# Reading a helical binder against a tail assembly chaperone, one trial at a time

Target, a tail assembly chaperone from unclassified Caudoviricetes: MASRFKDFGSPAADKTVPLTFRLYGEDFHAVPSIQGKTLMGLVAESSAEDPGESAKMVLGFFDKVLLAESLVRFNELIDSKDKIVPAETLAEIVGWLVEEYSGRPEEQRED
Starting design, a 64-residue minibinder: SDEDEDFRAFLAKLAIQLIKMLRKEKGDSERKKRTIKRLFDLAMRLAKRIGNEELISMAEEAMS

The predicted pose of the binder on its target:
Amino acid sequence: MASRFKDFGSPAADKTVPLTFRLYGEDFHAVPSIQGKTLMGLVAESSAEDPGESAKMVLGFFDKVLLAESLVRFNELIDSKDKIVPAETLAEIVGWLVEEYSGRPEEQRED
Amino acid sequence: SDEDEDFRAFLAKLAIQLIKMLRKEKGDSERKKRTIKRLFDLAMRLAKRIGNEELISMAEEAMS
Repeated sequence: MASRFKDFGSPAADKTVPLTFRLYGEDFHAVPSIQGKTLMGLVAESSAEDPGESAKMVLGFFDKVLLAESLVRFNELIDSKDKIVPAETLAEIVGWLVEEYSGRPEEQRED
Repeated sequence: SDEDEDFRAFLAKLAIQLIKMLRKEKGDSERKKRTIKRLFDLAMRLAKRIGNEELISMAEEAMS
């Protein structure tokens, strides 16, 4: 007798190593992979928001992907009046993270 | 999957918003120009991969 059941599998055995970037000599860590719930939330917010709210979208992305300690430190750094983080630097960091998260298993990042 | 396409669309939108932010800032350094070009190439690659004409148009508009 058939039953209505489906096993959606087990977690992948890999990817517990955070992504790491360095800014002004300090290391910052981001989640190795984005939880499906987080992804759905980011997508939902982007569909409802005015494209003109660029800073909110960028900062919200960091809120979702940086590990807790790194998020606190990163926010302190970008709010600093002593060490200015130019917009170009923030954009380059986001660009790198986008490339890492949009990557394909077959297409390794070679750069 | 639909979730992968939605995520790529979000990432493309994020890149487009960064282009808009950089272009609103005063100054036009070579670093800024290079960063904008890289973001545009990234947004276009993502938008074309999922076949999203609206995102392609948004990226082109951000550069105009």

The structures and every effect on binding described here come from computation, not from experiment.

## F10V, L11Y and L18M

Problem: Does combining F10V, L11Y and L18M, all on helix 1, render the binder less effective at binding the target?

Solution: Yes, it is predicted to be less effective, so the starting design remains the template. Binder F10 reaches the target's L42, S46, M57 and F61; V10 keeps only L42 of these and touches L39 and V43 instead. Y11 holds on to V98 and S102 and adds I34, L39 and Y101, while M18 repeats L18's contacts with V58, A91 and V94. A likely reason is that valine is too small to fill the space the phenylalanine ring occupies.

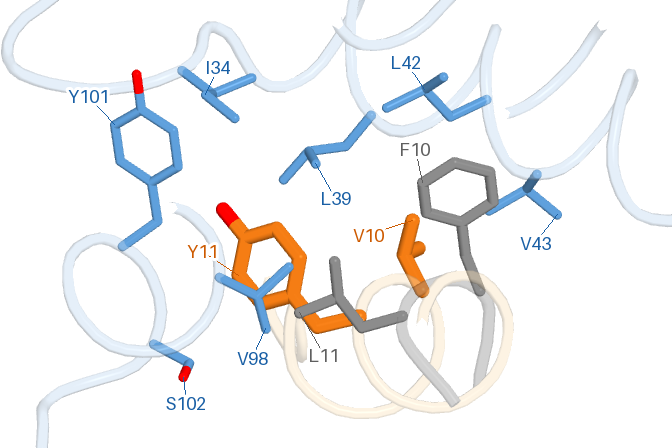
The edits F10V and L11Y, with the old side chains in gray, the new ones in orange and target residues I34, L39, L42, V43, V98, Y101 and S102 in blue. Each close-up shows one of several predicted models, with close polar atoms joined by dashes; the description keeps to bonds found in a majority of the models.

## D6L and L39F

Problem: If you can, please tell me: with D6L on helix 1 and L39F on helix 2, does the binder become less sticky toward the target?

Solution: Yes, much less sticky, by prediction; neither edit is kept. In the template, D6 rests against the target's V43, and L39 makes only light contact with A91 and G95. The model places neither new side chain with confidence, so contacts cannot explain the drop or show which edit causes it.

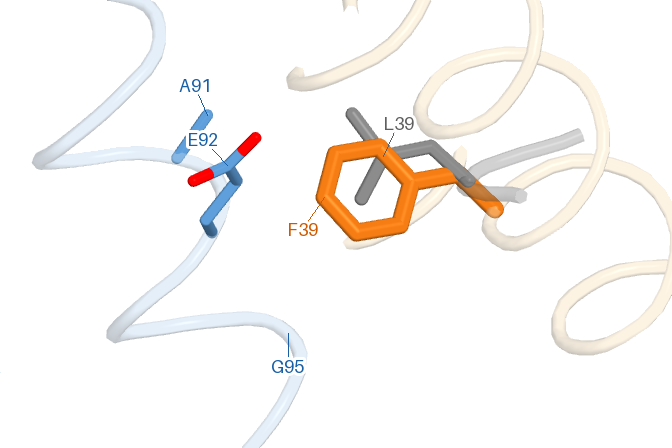
The edit L39F beside target residues A91, E92 and G95.

## M21I and T35V

Problem: Report the expected binding outcome of M21I, on helix 1, with T35V, on helix 2, relative to the template.

Solution: Likely improved, and both edits enter the template. The contact list actually shrinks: I21 keeps the target's S54 but loses A55, V35 still touches E92 but gives up T35's hydrogen bond to it, and binder L22 lets go of A91. One possible reason is that valine, unlike threonine, has no polar group that needs a partner when buried. The pair is tested together, so neither edit can claim the gain.

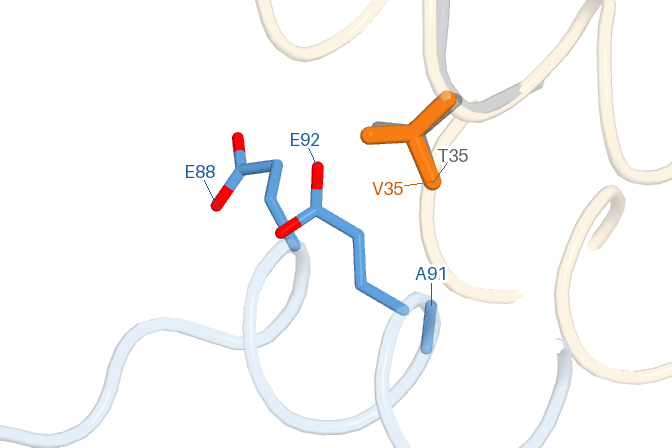
The edit T35V beside target residues E88, A91 and E92.

## E3Y and F10I

Problem: Does the pair E3Y and F10I, both on helix 1, reduce the binder's affinity for the target?

Solution: Yes, predicted affinity seems to decrease, and the template stands. Position 3 is at the edge: E3 grazes the target's L39 and M40, and Y3 grazes I34 and L39. At position 10, isoleucine keeps L42 but trades M57 and F61 for L39 and V43. As with valine, the smaller, non-aromatic side chain probably fails to replace the ring, though E3Y may contribute.

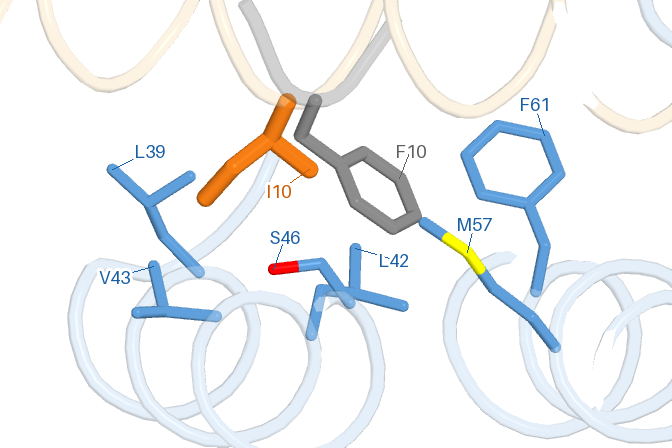
The edit F10I beside target residues L39, L42, V43, S46, M57 and F61.

## R49Q and L55I

Problem: Does changing R49 to Q on helix 2 and L55 to I on helix 3 impair binding of this binder to the target?

Solution: No; binding is predicted to be left intact, at about the template's level, so the template is not changed. R49 only brushes the target's S102, G103 and R104, and Q49 has no lasting contact. Position 55 touches nothing on the target before or after. Little is at stake at either site, which probably explains the flat result.

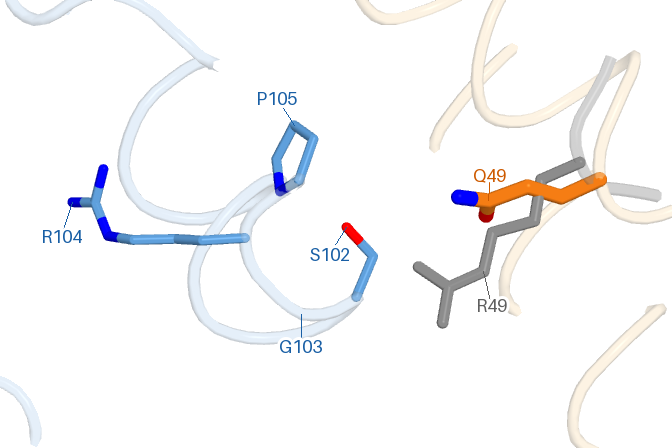
The edit R49Q beside target residues S102, G103, R104 and P105.

## V35E and L46F

Problem: Does V35E plus L46F, both on helix 2, render the binder less effective at binding the target?

Solution: Yes, far less effective, by prediction, and the template keeps V35 and L46. E35 still touches the target's E92, but now sets one negative charge near another; repulsion is a plausible cause. F46 gains firm contact with V98 and S102, which L46 only skims, while binder L42 loses G95 and V98. The two effects cannot be separated here.

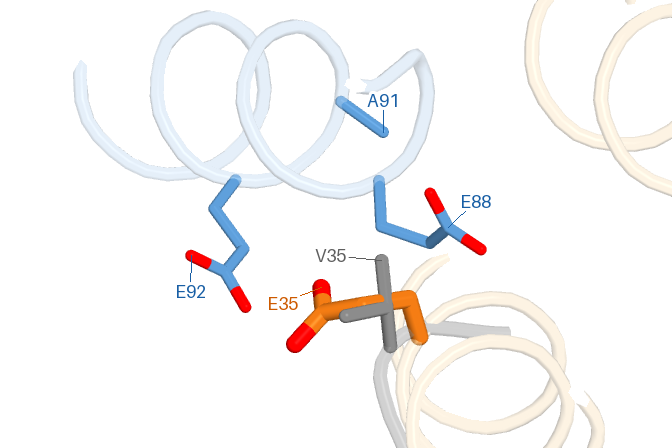
The edit V35E beside target residues E88, A91 and E92.

## E25D and R45Y

Problem: If you can, please tell me: with E25D on helix 1 and R45Y on helix 2, does the binder become less sticky toward the target?

Solution: No, about equally sticky, by prediction; the template is retained. Aspartate keeps the same negative charge near the target's E88, so that mild mismatch persists. R45 has a slight contact with E99, whereas Y45 settles against R104. Binder L22 also regains A91. These changes at the rim seem to matter little overall.

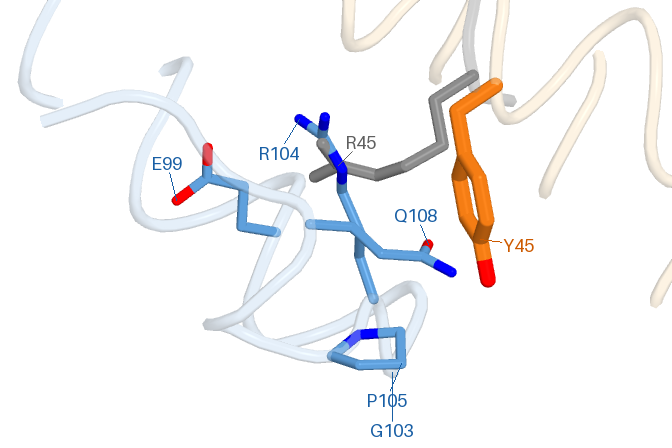
The edit R45Y beside target residues E99, G103, R104, P105 and Q108.

## R31Y and L46A

Problem: Report the expected binding outcome of R31Y with L46A, both on helix 2, relative to the template.

Solution: Likely badly impaired, so R31 and L46 stay. R31 touches the target's E88 and T89, hydrogen-bonds to T89 and forms a salt bridge with E92. Y31 can hydrogen-bond to T89 and E92, but it has no positive charge to offer this acidic patch, a probable cost. Meanwhile A46 loses the light contact with V98 and S102, and binder L42 lets go of V98, so the blame may be shared.

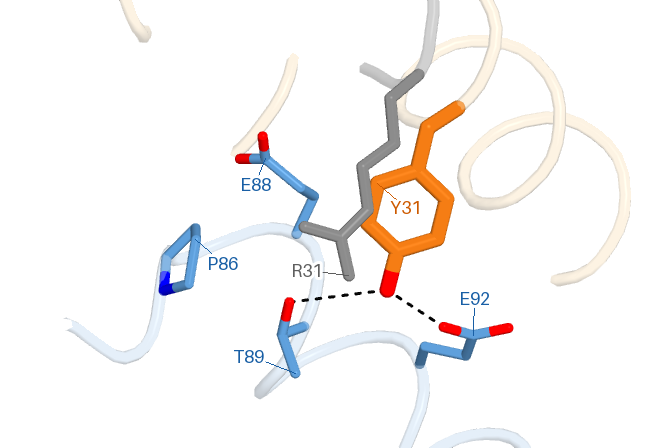
The edit R31Y beside target residues P86, E88, T89 and E92.

## F10L and L11H

Problem: Does the neighboring pair F10L and L11H, on helix 1, reduce the binder's affinity for the target?

Solution: Yes, predicted affinity seems to fall sharply, and the template is untouched. F10 sits against the target's L42, M57 and F61, and L11 against F61, V98 and S102. Neither replacement gets a trustworthy placement, so the contacts lost or made are unknown. The edits do disturb two adjacent greasy side chains at once, which may be the trouble.

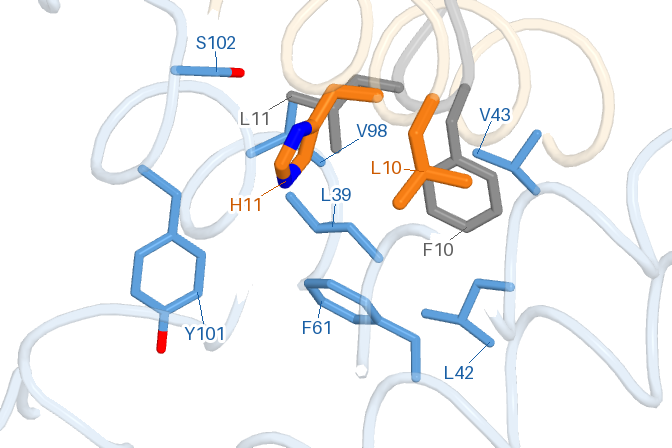
The edits F10L and L11H beside target residues L39, L42, V43, F61, V98, Y101 and S102.

## I21Q and L46K

Problem: Does putting Q at position 21 of helix 1 and K at position 46 of helix 2 impair binding of this binder to the target?

Solution: Yes, binding is predicted to be strongly impaired; both edits are dropped. Yet Q21 still touches the target's S54, K46 gains a hydrogen bond to S102, and binder F10 adds V43. The only listed loss is binder L42's contact with G95. The contacts do not account for so large a drop. They do warn that a new hydrogen bond is no guarantee of a better binder.

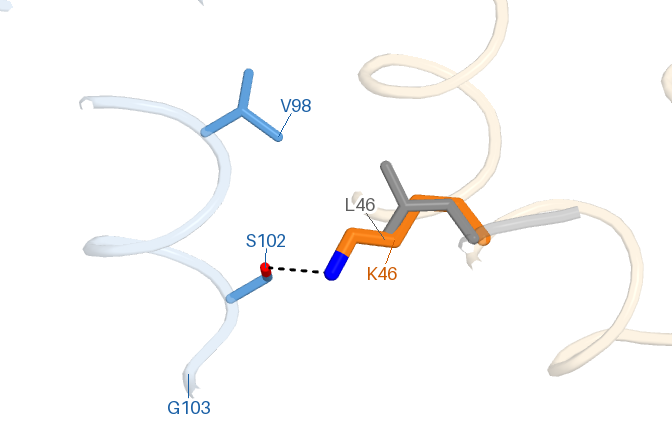
The edit L46K beside target residues V98, S102 and G103.

## L22F, E25K and L46T

Problem: Does the trio L22F and E25K, on helix 1, with L46T, on helix 2, render the binder less effective at binding the target?

Solution: Yes, far less effective, by prediction, and the template carries on as before. L22 nestles against the target's A87 and E88, E25 lies near E88 with the same charge, and L46 lightly meets V98 and S102. On paper, E25K swaps a repulsion for an attraction. But none of the three new side chains is confidently placed, so the cause stays open.

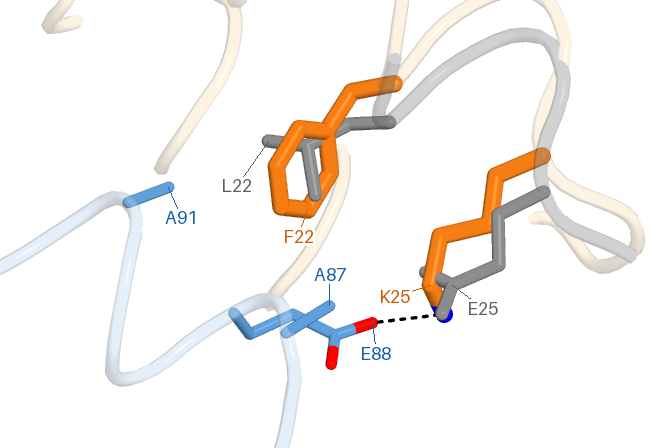
The edits L22F and E25K beside target residues A87, E88 and A91.

## F10I, K32Y and R49Y

Problem: If you can, please tell me: with F10I on helix 1 and K32Y and R49Y on helix 2, does the binder become less sticky toward the target?

Solution: Yes, much less sticky, by prediction; nothing is carried forward. I10 touches the target's L39, M40 and V43 but misses L42, M57 and F61, again suggesting that isoleucine cannot cover the ring's site. Y32 stays on E88 as K32 does, and Y49 moves to P105. Binder L11 gains Y101 and L22 gains A91, without rescuing the prediction.

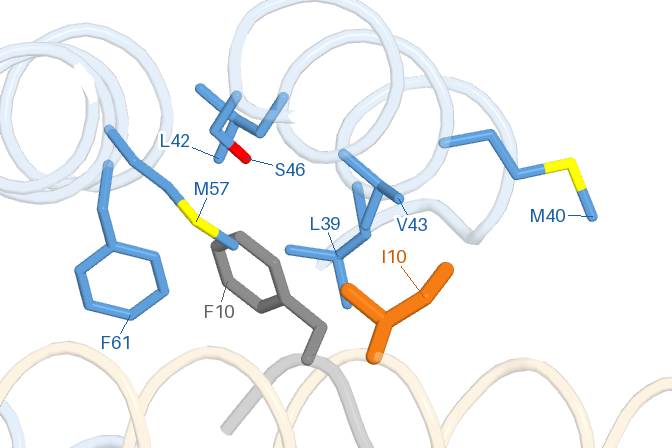
The edit F10I beside target residues L39, M40, L42, V43, S46, M57 and F61.

## E5T, L18A and K32S

Problem: Report the expected binding outcome of E5T and L18A, on helix 1, with K32S, on helix 2, relative to the template.

Solution: Likely improved, and all three edits join the template. T5, like E5, touches nothing on the target, and S32 keeps K32's contact with E88. A18 merely skims V58, A91 and V94, where L18 sits firmly. Around it, binder L11 gains Y101, I21 gains V58 and L22 gains A91. Perhaps the smaller alanine lets its neighbors settle closer, but no trial isolates it.

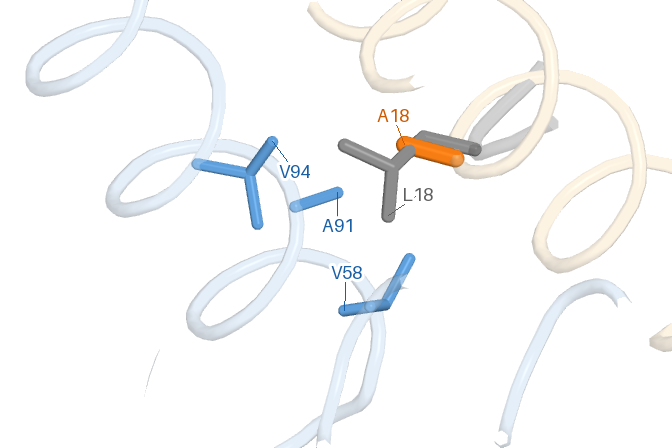
The edit L18A beside target residues V58, A91 and V94.

## A15M and D28N

Problem: Does A15M, on helix 1, with D28N, in a loop, reduce the binder's affinity for the target?

Solution: No, predicted affinity seems steady, and the template keeps A15 and D28. A15 makes no lasting contact, while M15 reaches the target's V94, G95 and V98. In exchange, binder L11 loses Y101, which may offset the gain. Position 28 is clear of the target either way.

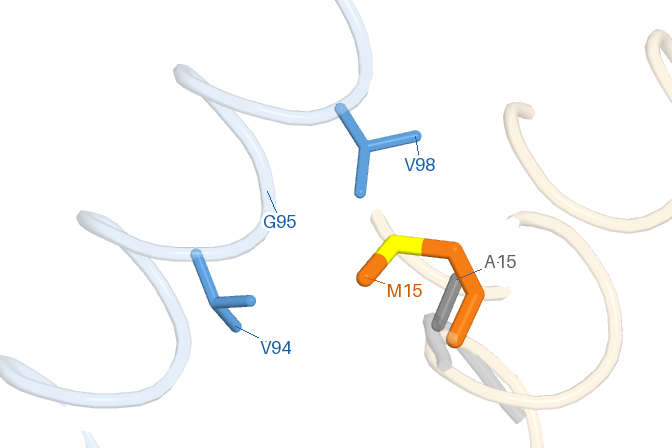
The edit A15M beside target residues V94, G95 and V98.

## D6L and F7M

Problem: Does D6L, now paired with F7M on helix 1, impair binding of this binder to the target?

Solution: No, it is predicted to improve binding, and both edits enter the template. D6 only skims the target's V43; L6 sits against L39 and V43, where a greasy side chain plausibly suits the surface better than a charged one. M7 keeps I34 and L39 but gives up F7's contact with Y101. D6L fails earlier alongside L39F, so its effect may depend on its company.

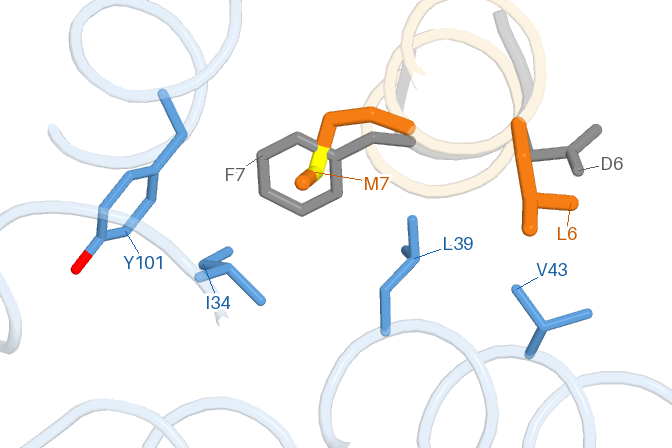
The edits F7M and D6L beside target residues I34, L39, V43 and Y101.

## R8Y, L11N and L42M

Problem: Does the set R8Y and L11N, on helix 1, with L42M, on helix 2, render the binder less effective at binding the target?

Solution: Yes, far less effective, by prediction, so the template is unchanged. Y8 gains a hydrogen bond to the backbone of the target's S102, and M42 keeps G95 while swapping E99 for V98. N11 hydrogen-bonds to S102 but loses F61 and Y101. Polar asparagine is probably a poor stand-in for leucine there, though three edits share the result.

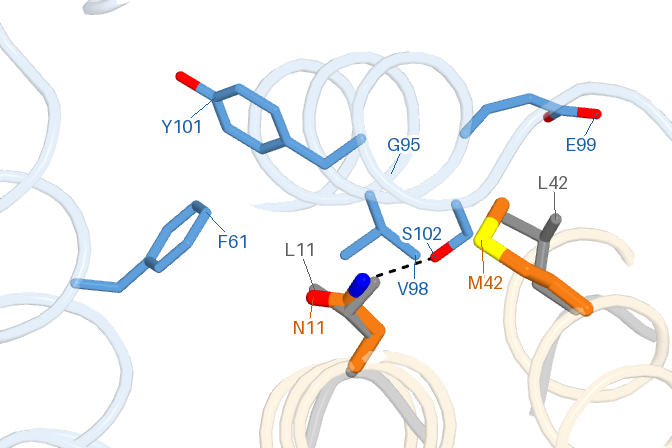
The edits L11N and L42M beside target residues F61, G95, V98, E99, Y101 and S102.

## M7R and K20I

Problem: If you can, please tell me: with M7R and K20I, both on helix 1, does the binder become less sticky toward the target?

Solution: No, about equally sticky, by prediction, and the template stays put. R7 keeps the target's L39 but drops I34; position 20 grazes S54 with either residue. Arginine's long side chain may cover enough of L39 to compensate for its charge.

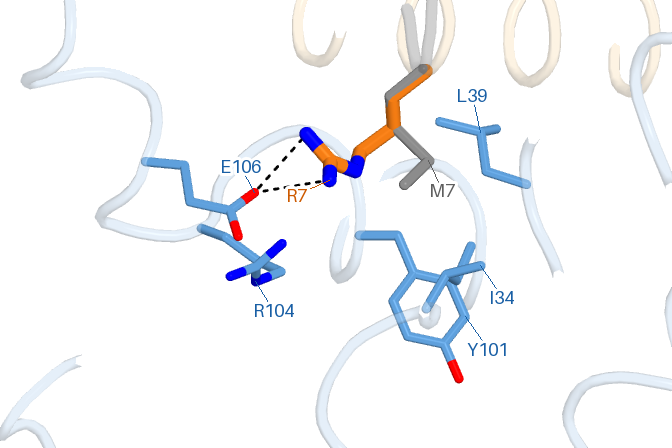
The edit M7R beside target residues I34, L39, Y101, R104 and E106.

## The overall best

The best design is the template after D6L and F7M. It also carries M21I, T35V, E5T, L18A and K32S, and is predicted to bind far better than the start.

Final design: SDEDTLMRAFLAKLAIQAIKILRKEKGDSERSKRVIKRLFDLAMRLAKRIGNEELISMAEEAMS

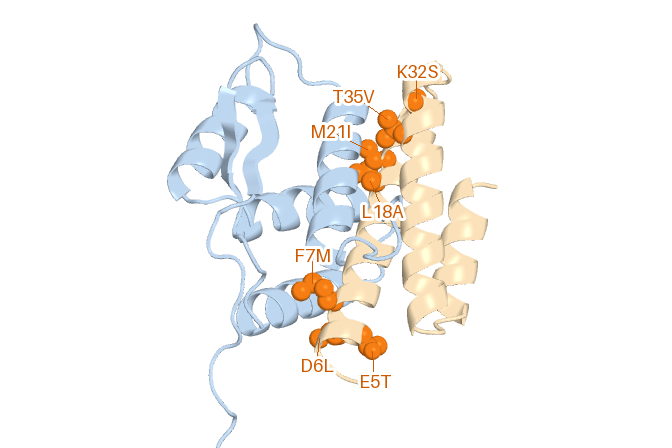
The whole final complex, with the target in pale blue, the binder in pale orange and the side chains that differ from the start as orange spheres.

## What this target wants from a binder

The predictions favor a greasy face on helix 1. Phenylalanine at position 10 meets the target's L42, M57 and F61; valine, isoleucine and leucine all appear only in losing sets. Leucine at 11 is favored over tyrosine, histidine and asparagine, again in mixed trials. Leucine at 6 and methionine at 7 suit L39, although 7 also tolerates arginine. Isoleucine at 21 and small alanine at 18 belong to winning sets.

On helix 2, the predictions favor a positive charge at 31, facing E88 and E92, and uncharged valine at 35; avoid adding an acid beside E92. Keep leucine at 46: phenylalanine, alanine, lysine and threonine all come with large losses, for reasons the contacts leave unclear. Edge positions such as 45 and 55 look forgiving. Above all, judge a new contact by what its neighbors lose.